# Minibinder variants against Mycobacterium geranylgeranyl pyrophosphate synthase

Target sequence: MPVSLGALTAGADPLTVSAMREFGYHLGLAFQILDDIVGIWGDPSVTGKPVGSDLARRKKTLPVIAALECGSSAALKLAELYRSTEPMTANDVAWASELIEAAGGRKAAWRHADELMDAALAALPDQLGSADLI

Starting binder sequence: SDKFEEYYEELLEFLKEEYFDPREKRLIRIVLELIEKFDPDDEEFEEEIDKIYKGFVKFLELRLKLKKKESEQ

A model of the two together, with the target as the first chain:
Amino acid sequence: MPVSLGALTAGADPLTVSAMREFGYHLGLAFQILDDIVGIWGDPSVTGKPVGSDLARRKKTLPVIAALECGSSAALKLAELYRSTEPMTANDVAWASELIEAAGGRKAAWRHADELMDAALAALPDQLGSADLI
Amino acid sequence: SDKFEEYYEELLEFLKEEYFDPREKRLIRIVLELIEKFDPDDEEFEEEIDKIYKGFVKFLELRLKLKKKESEQ
């Protein structure tokens, strides 16, 4: 008889390939948000890519979207900068990153990544990865 | 297989890092347990574990570099 991974559990739901896919999906989305954050504020020595490259292209990554939804004066200035079709200068890129952070976009992006990591954990049996399950 | 043994050993090294928070450590332990419970007869499981590991290690490597960089200040 075929057996799912983790079918031998102490009354918990068995681990299935479907649950593993859900875990990996949410974890992958959390990784994408981390990548978005480093695309704005990351040190090139850590990331291997130019600082602000996403901003220079006016890419609407999660930190930008969250900042634009804030409704503060920083968010309004960011929206105006993103509406422009003029090439972004290095000063524009630096300004955009400051506006996104002032509008709470960096913090909101980390919060969403945390929620996704929690969703990944919720896809799996509660006992998996517990220190008590050695 | 030899590659999953290497995956397991690499994750144990990550688990030793003091920079990871309790949830990150639990995520590491989860992937360790997935590898331990490997069913050699389930090709879909093997493929899913491999995919999860590769994405997760990229996440862990970047997180560790960021945390180490910040702590050196």
């Amino acid at each position: 008889m075929p057996v799912s991974l983790g079918a031998l559990t102490a009354g918990a739901d068995p681990l299935t390939v479907s649950a593993m896919r859900e875990f990996g999906y949410h974890l992958g989305l959390a990784f994408q948000i981390l990548d978005d954050i480093v695309g704005i504020w990351g040190d090139p020595s850590v990331t291997g890519k130019p600082v602000g490259s996403d901003l220079a292209r006016r890419k609407k990554t999660l930190p930008v979207i969250a900042a634009l939804e804030c409704g503060s004066s920083a968010a309004l200035k960011l929206a105006e900068l993103y509406r422009s079709t003029e090439p972004m200068t290095a000063n524009d890129v630096a300004w955009a990153s400051e506006l996104i952070e002032a509008a709470g976009g960096r913090k909101a992006a980390w919060r969403h990544a945390d929620e996704l990591m929690d969703a990944a954990l919720a896809a799996l049996p509660d006992q998996l990865g517990s220190a008590d399950l050695i | 297989s030899d590659k999953f043994e290497e995956y397991y050993e690499e994750l144990l090294e990550f688990l030793k890092e003091e920079y990871f928070d309790p949830r990150e450590k639990r995520l590491i332990r989860i992937v360790l347990e997935l590898i331990e419970k490997f069913d050699p007869d389930d090709e879909e499981f093997e493929e899913e574990i491999d995919k999860i590991y590769k994405g997760f290690v990229k996440f862990l490597e970047l997180r560790l570099k960021l945390k180490k960089k910040e702590s050196e200040q």

Every structure and outcome here is a computational prediction, not a laboratory measurement.

## L62→M

L62→M left predicted affinity about the same, and the starting design remained the baseline. In the binder's third helix, methionine touched target L34 and V38 just as leucine had, suggesting that either flexible nonpolar side chain suited this spot.

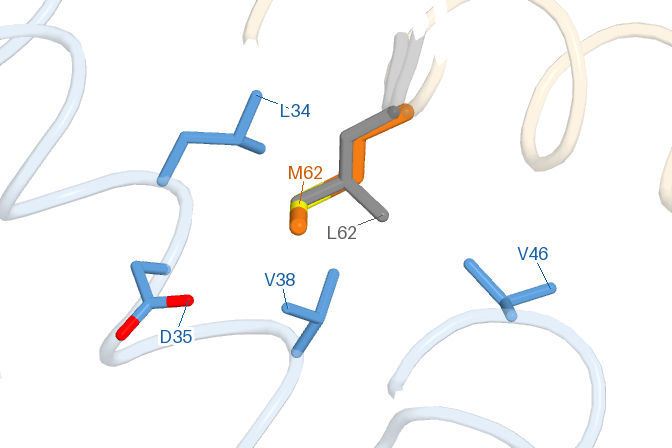
L62→M beside target L34, D35, V38 and V46, with the old side chain gray, the new one orange and target residues blue. In every panel, a dashed line is a polar contact in that particular model; a bond that most other predictions lack is treated as absent in the text.

## R23→W and D42→F

Together, R23→W and D42→F were predicted to destabilize the complex severely and were dropped. No reliable binding arrangement emerged. R23, in the second helix, had formed salt bridges with target D114 and D118, which tryptophan cannot make. Binder loop residue D42 had only grazed target V17, making R23→W the likelier cause, though neither was tested alone.

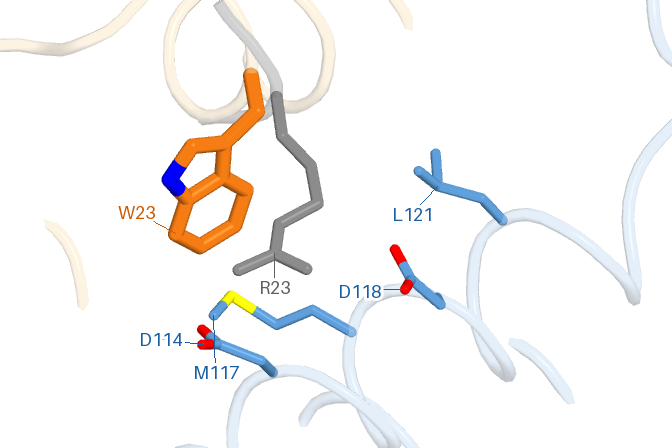
R23→W near target D114, M117, D118 and L121, with the variant laid onto the earlier pose.

## I30→N and L62→I

With I30→N and L62→I, predicted affinity fell sharply, and the baseline stayed. This variant could not be placed on the target with confidence. I30, in the second helix, had nestled among target F23, L124 and L128, a nonpolar patch ill suited to asparagine's amide. Isoleucine's branching near the backbone may also have disturbed the fit at binder position 62.

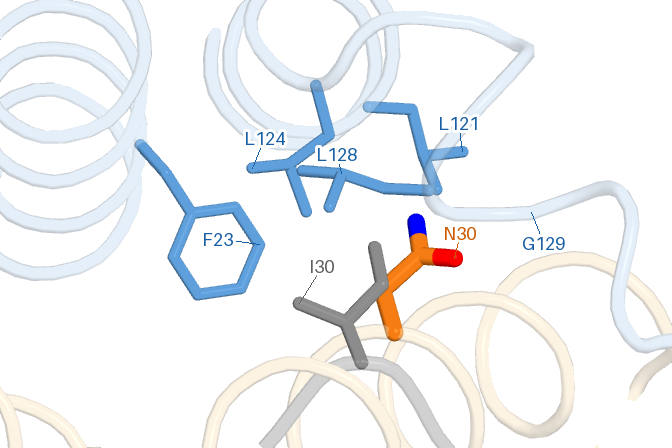
I30→N among target F23, L121, L124 and L128.

## E48→W

E48→W alone was predicted to destabilize the complex greatly and was discarded. The third-helix glutamate had formed a salt bridge with target R21, whereas tryptophan only brushed target M20 and G24. The binder shifted, and its I49 left target M20. Both the lost charge and the added bulk probably mattered.

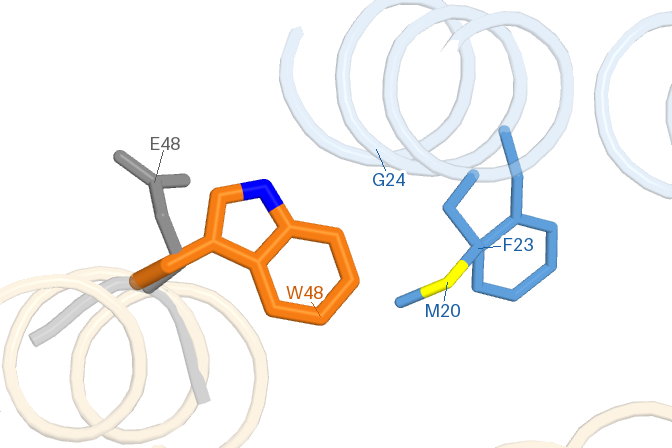
E48→W near target M20, F23 and G24, with the old binder laid onto the new pose.

## E44→Q

E44→Q made little difference to predicted affinity and was not retained. Glutamine preserved this third-helix position's contact with target V17 but gave up its salt bridge to target R21. That bridge appeared dispensable, perhaps because binder E48 also paired with the arginine.

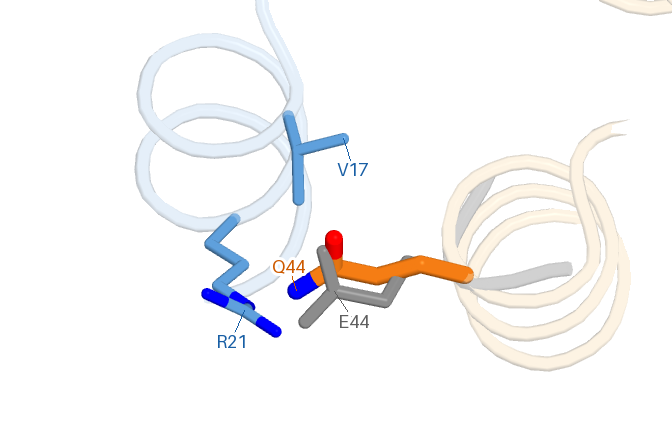
E44→Q beside target V17 and R21.

## R26→M and V31→W

Predicted affinity fell with R26→M and V31→W, both in the second helix, so neither was kept. Methionine still touched target L121 but lost arginine's hydrogen bonds to the backbone of target loop residues D126 and L128. Tryptophan reached target M20 as well as valine's partner, target F23, yet the binder moved. Lost loop anchoring or crowding could explain the decline.

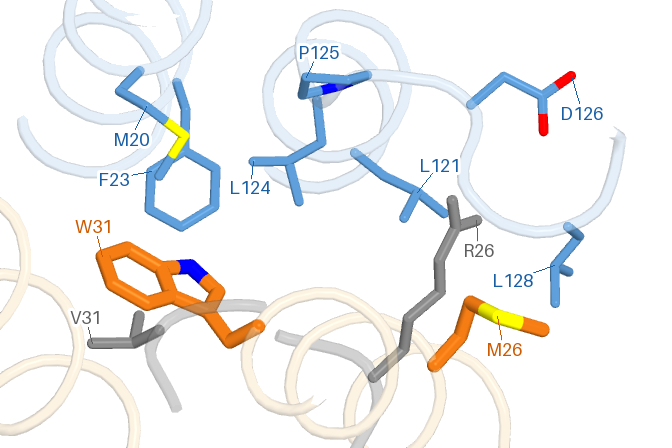
R26→M and V31→W with target M20, F23, L121, D126 and L128.

## F45→Y and K65→Q

The third-helix pair F45→Y and K65→Q was predicted to stabilize the complex and became the baseline. Tyrosine retained only M20 of phenylalanine's target partners L5, V17 and M20, while glutamine touched target V46 as lysine had. Elsewhere, binder E24 gained contact with target M117, and binder F59 with target A30. The local contacts did not explain the gain, and neither replacement could be credited separately.

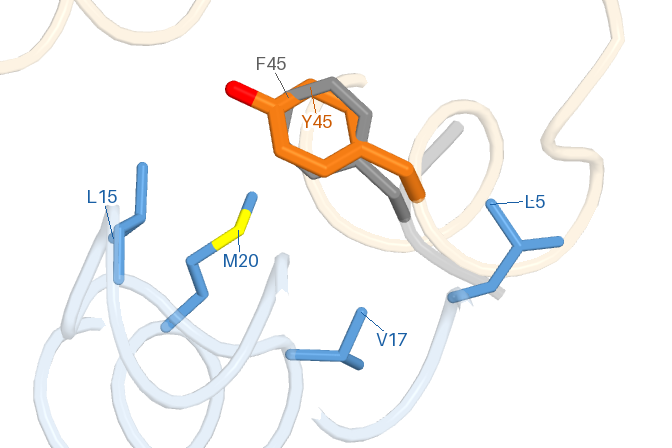
F45→Y near target L5, L15, V17 and M20.

## E48→D and Q65→H

Combining E48→D with Q65→H lowered predicted affinity, leaving the baseline in place. The shorter aspartate kept the salt bridge to target R21 but no longer reached target V17. Histidine added contacts with target V38 and D43, including a hydrogen bond to the latter's backbone. Reduced reach at binder position 48 may have outweighed these additions.

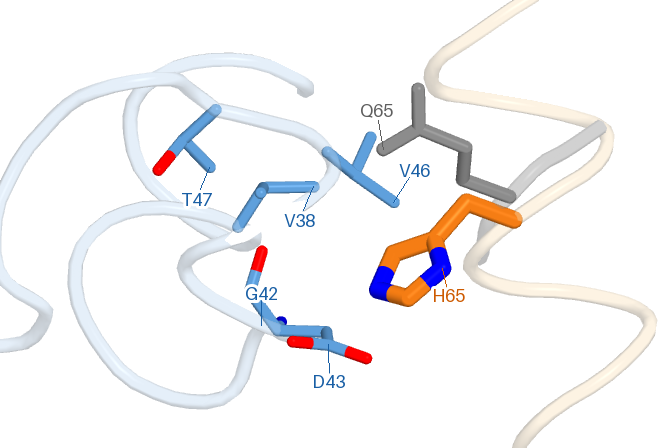
Q65→H beside target V38, D43, V46 and T47.

## L66→I

L66→I caused a steep fall in predicted affinity and was set aside. Leucine, late in the third helix, had fitted among target L34, I37, V38 and W110; isoleucine touched only V38 and W110. Since the two side chains are equal in size and similarly nonpolar, this pocket seemed to select for shape.

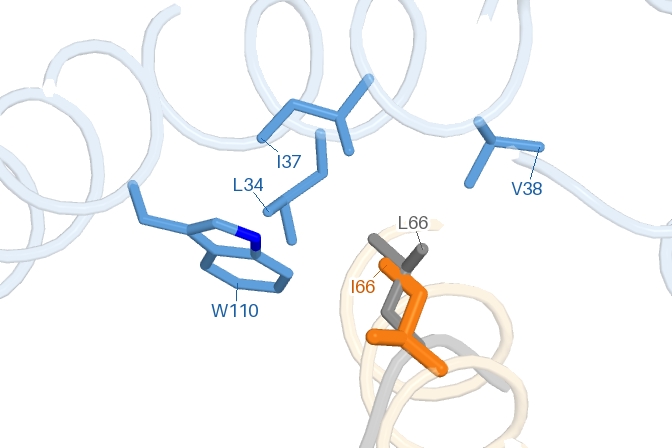
L66→I among target L34, I37, V38 and W110.

## L27→A and L66→F

L27→A with L66→F was predicted to destabilize the complex substantially, and both were dropped. The binder's second-helix L27 had lain against target F23, L27, M117 and L121, a surface that alanine scarcely reached. Phenylalanine at binder position 66 retained only target W110. One side chain was probably too small and the other too bulky.

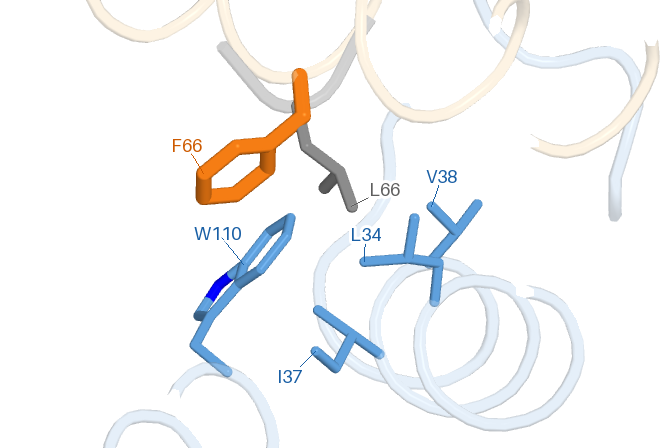
L66→F near target L34, I37, V38 and W110.

## I49→S and K58→Y

Under I49→S and K58→Y, both in the third helix, predicted affinity dropped markedly, so the baseline held. Small, polar serine lost isoleucine's contact with target M20. Tyrosine exchanged lysine's contact with target F31 for a hydrogen bond to target D35, and the binder changed position. The new bond apparently could not offset the lost nonpolar packing.

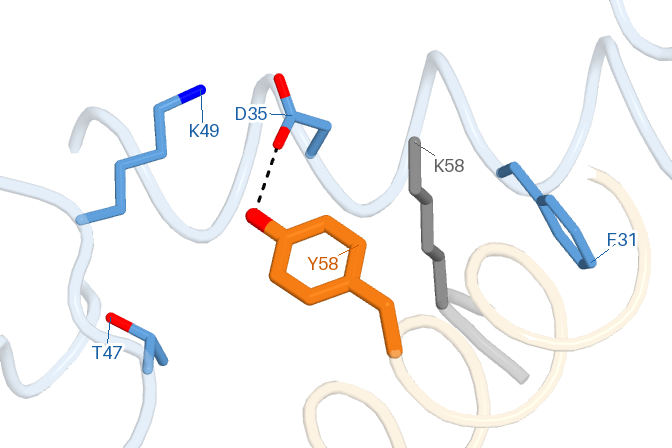
K58→Y near target F31, D35, T47 and K49.

## Q65→Y

Predicted affinity rose with Q65→Y, and this variant became the baseline. Glutamine had touched only target V46. Tyrosine also covered target V38 and T47 and hydrogen-bonded to the backbone of target loop residue D43. A broad ring with a polar tip plausibly suited this mixed surface. Histidine had made similar contacts, but alongside E48→D, which obscured its own effect.

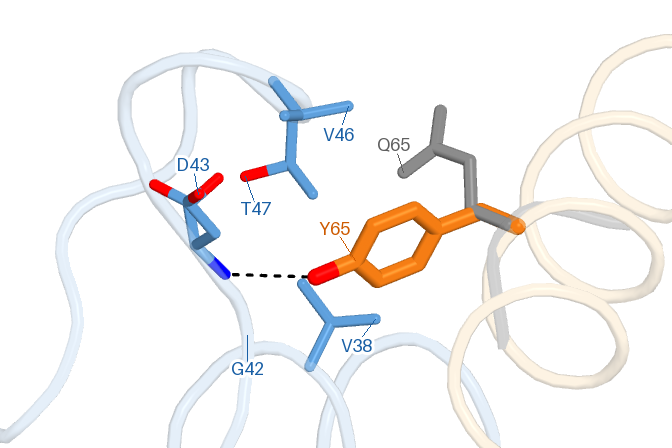
Q65→Y beside target V38, D43, V46 and T47.

## L62→E

L62→E was predicted to leave the complex about as stable and was not adopted. Glutamate maintained leucine's contacts with target F31, L34 and D35, adding a salt bridge to target K49 and a hydrogen bond to the backbone of target D35. It also brought negative charge close to that aspartate, which may have cancelled the benefit.

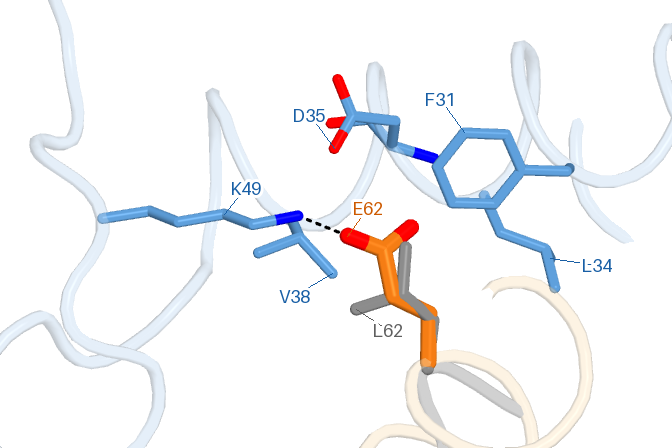
L62→E among target F31, L34, D35 and K49.

## Y45→L

After Y45→L, predicted affinity was essentially unchanged, and tyrosine stayed in the baseline. Both side chains rested against target M20, suggesting that this contact required neither a ring nor a hydroxyl.

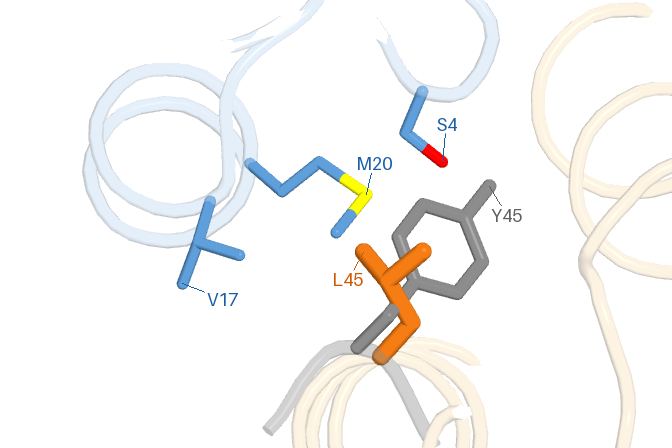
Y45→L near target S4, V17 and M20.

## I52→R and L66→K

The third-helix replacements I52→R and L66→K were predicted to destabilize the complex heavily and were discarded. Arginine abandoned isoleucine's partners, target M20 and F23, for target S4. Lysine kept only target W110 from leucine's pocket, and the binder shifted. Both charges were probably unwelcome against these nonpolar surfaces.

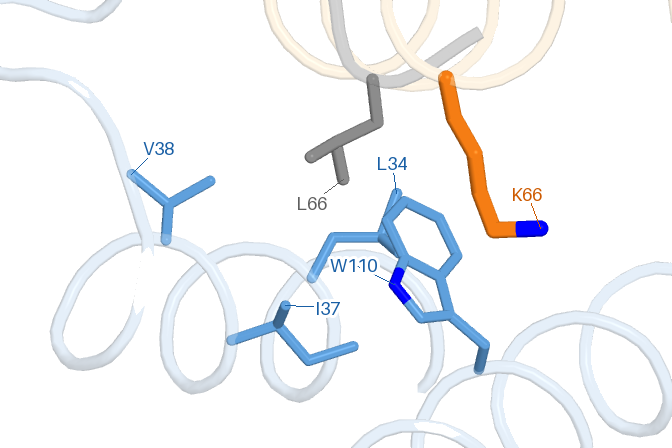
L66→K near target L34, I37, V38 and W110.

## R26→Y and E70→K

R26→Y plus E70→K reduced predicted affinity and was not carried forward. Tyrosine reached target L133 and I134 and bonded to the backbone of target G129, but lost arginine's hydrogen bonds to target D126 and L128. Near the binder's C-terminus, lysine removed E70's salt bridge with target R106 and only skimmed target W110. Either loss could have been responsible.

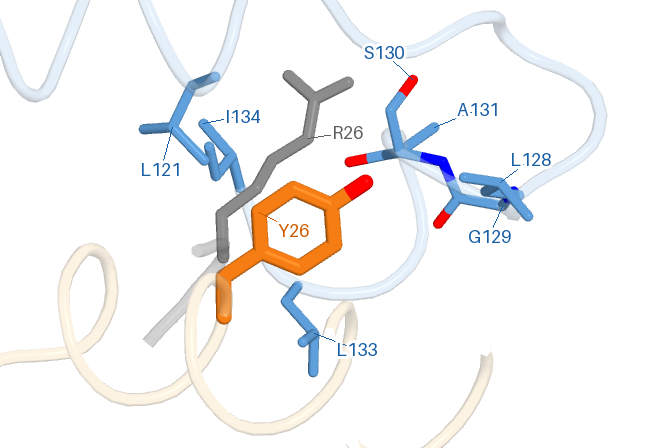
R26→Y beside target L121, L128, G129, L133 and I134.

## E33→R

Predicted affinity held roughly steady with E33→R, and the baseline was retained. This second-helix position traded contact with target L128 and a hydrogen bond to the backbone of target G129 for contact with target A131. Binder R26 also lost its bonds to target D126 and L128, so this loop appeared to tolerate different arrangements.

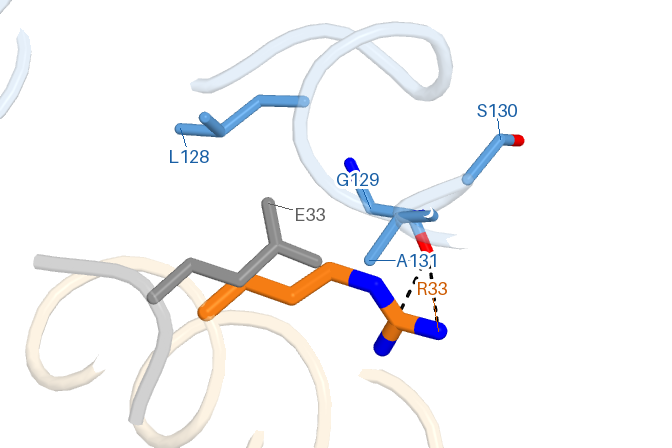
E33→R beside target L128, G129, S130 and A131.

## E48→Q and L66→V

E48→Q and L66→V together sent predicted affinity far down, and neither was kept. Glutamine lost the salt bridge to target R21 and made no lasting contact. Valine touched only target W110, probably being too short for the pocket. Both positions had already proved sensitive to single replacements, so both may have contributed.

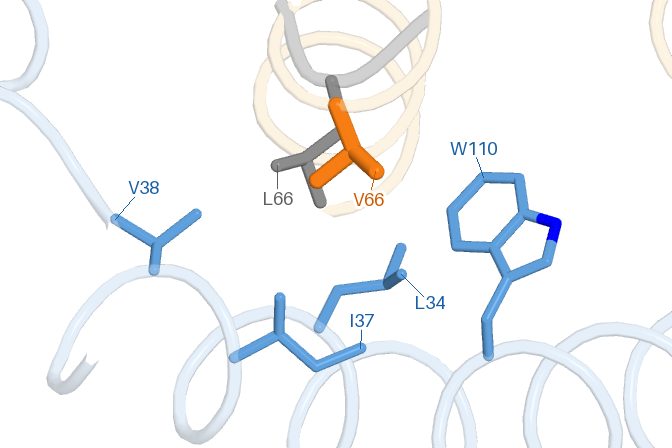
L66→V near target L34, I37, V38 and W110.

## The final design

The best design carried F45→Y and K65→Y, the latter reached through glutamine. Its predicted affinity was far above the starting design's, and its interface was modelled with confidence.

Final binder sequence: SDKFEEYYEELLEFLKEEYFDPREKRLIRIVLELIEKFDPDDEEYEEEIDKIYKGFVKFLELRLYLKKKESEQ

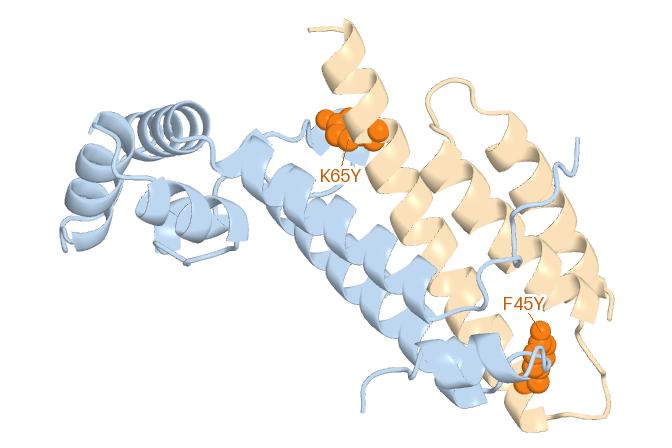
The final complex, with the target pale blue, the binder pale orange and side chains that differ from the start as orange spheres.

## What the predictions favor

The predictions favored a close nonpolar fit along the binder's second and third helices. The clearest preferences were leucine at binder position 66, in the pocket of target L34, I37, V38 and W110, and tyrosine at 65, across target V38, V46 and T47. Binder L27, I30, I49 and I52 covered the surface around target M20, F23 and L121. Shrinking them or making them polar appeared risky, although each was changed only in a pair.

Charge mattered selectively. The predictions favored binder E48 opposite target R21 and, less certainly, binder R23 opposite target D114 and D118; tryptophan at either position accompanied large predicted losses. Variants replacing binder R26 also fared worse, but its loop hydrogen bonds were not shown to be essential.

Binder positions 33, 44, 45 and 62 each accepted an alternative with little predicted change. The main things to avoid were reshaping L66 and trading established nonpolar packing for a new polar contact.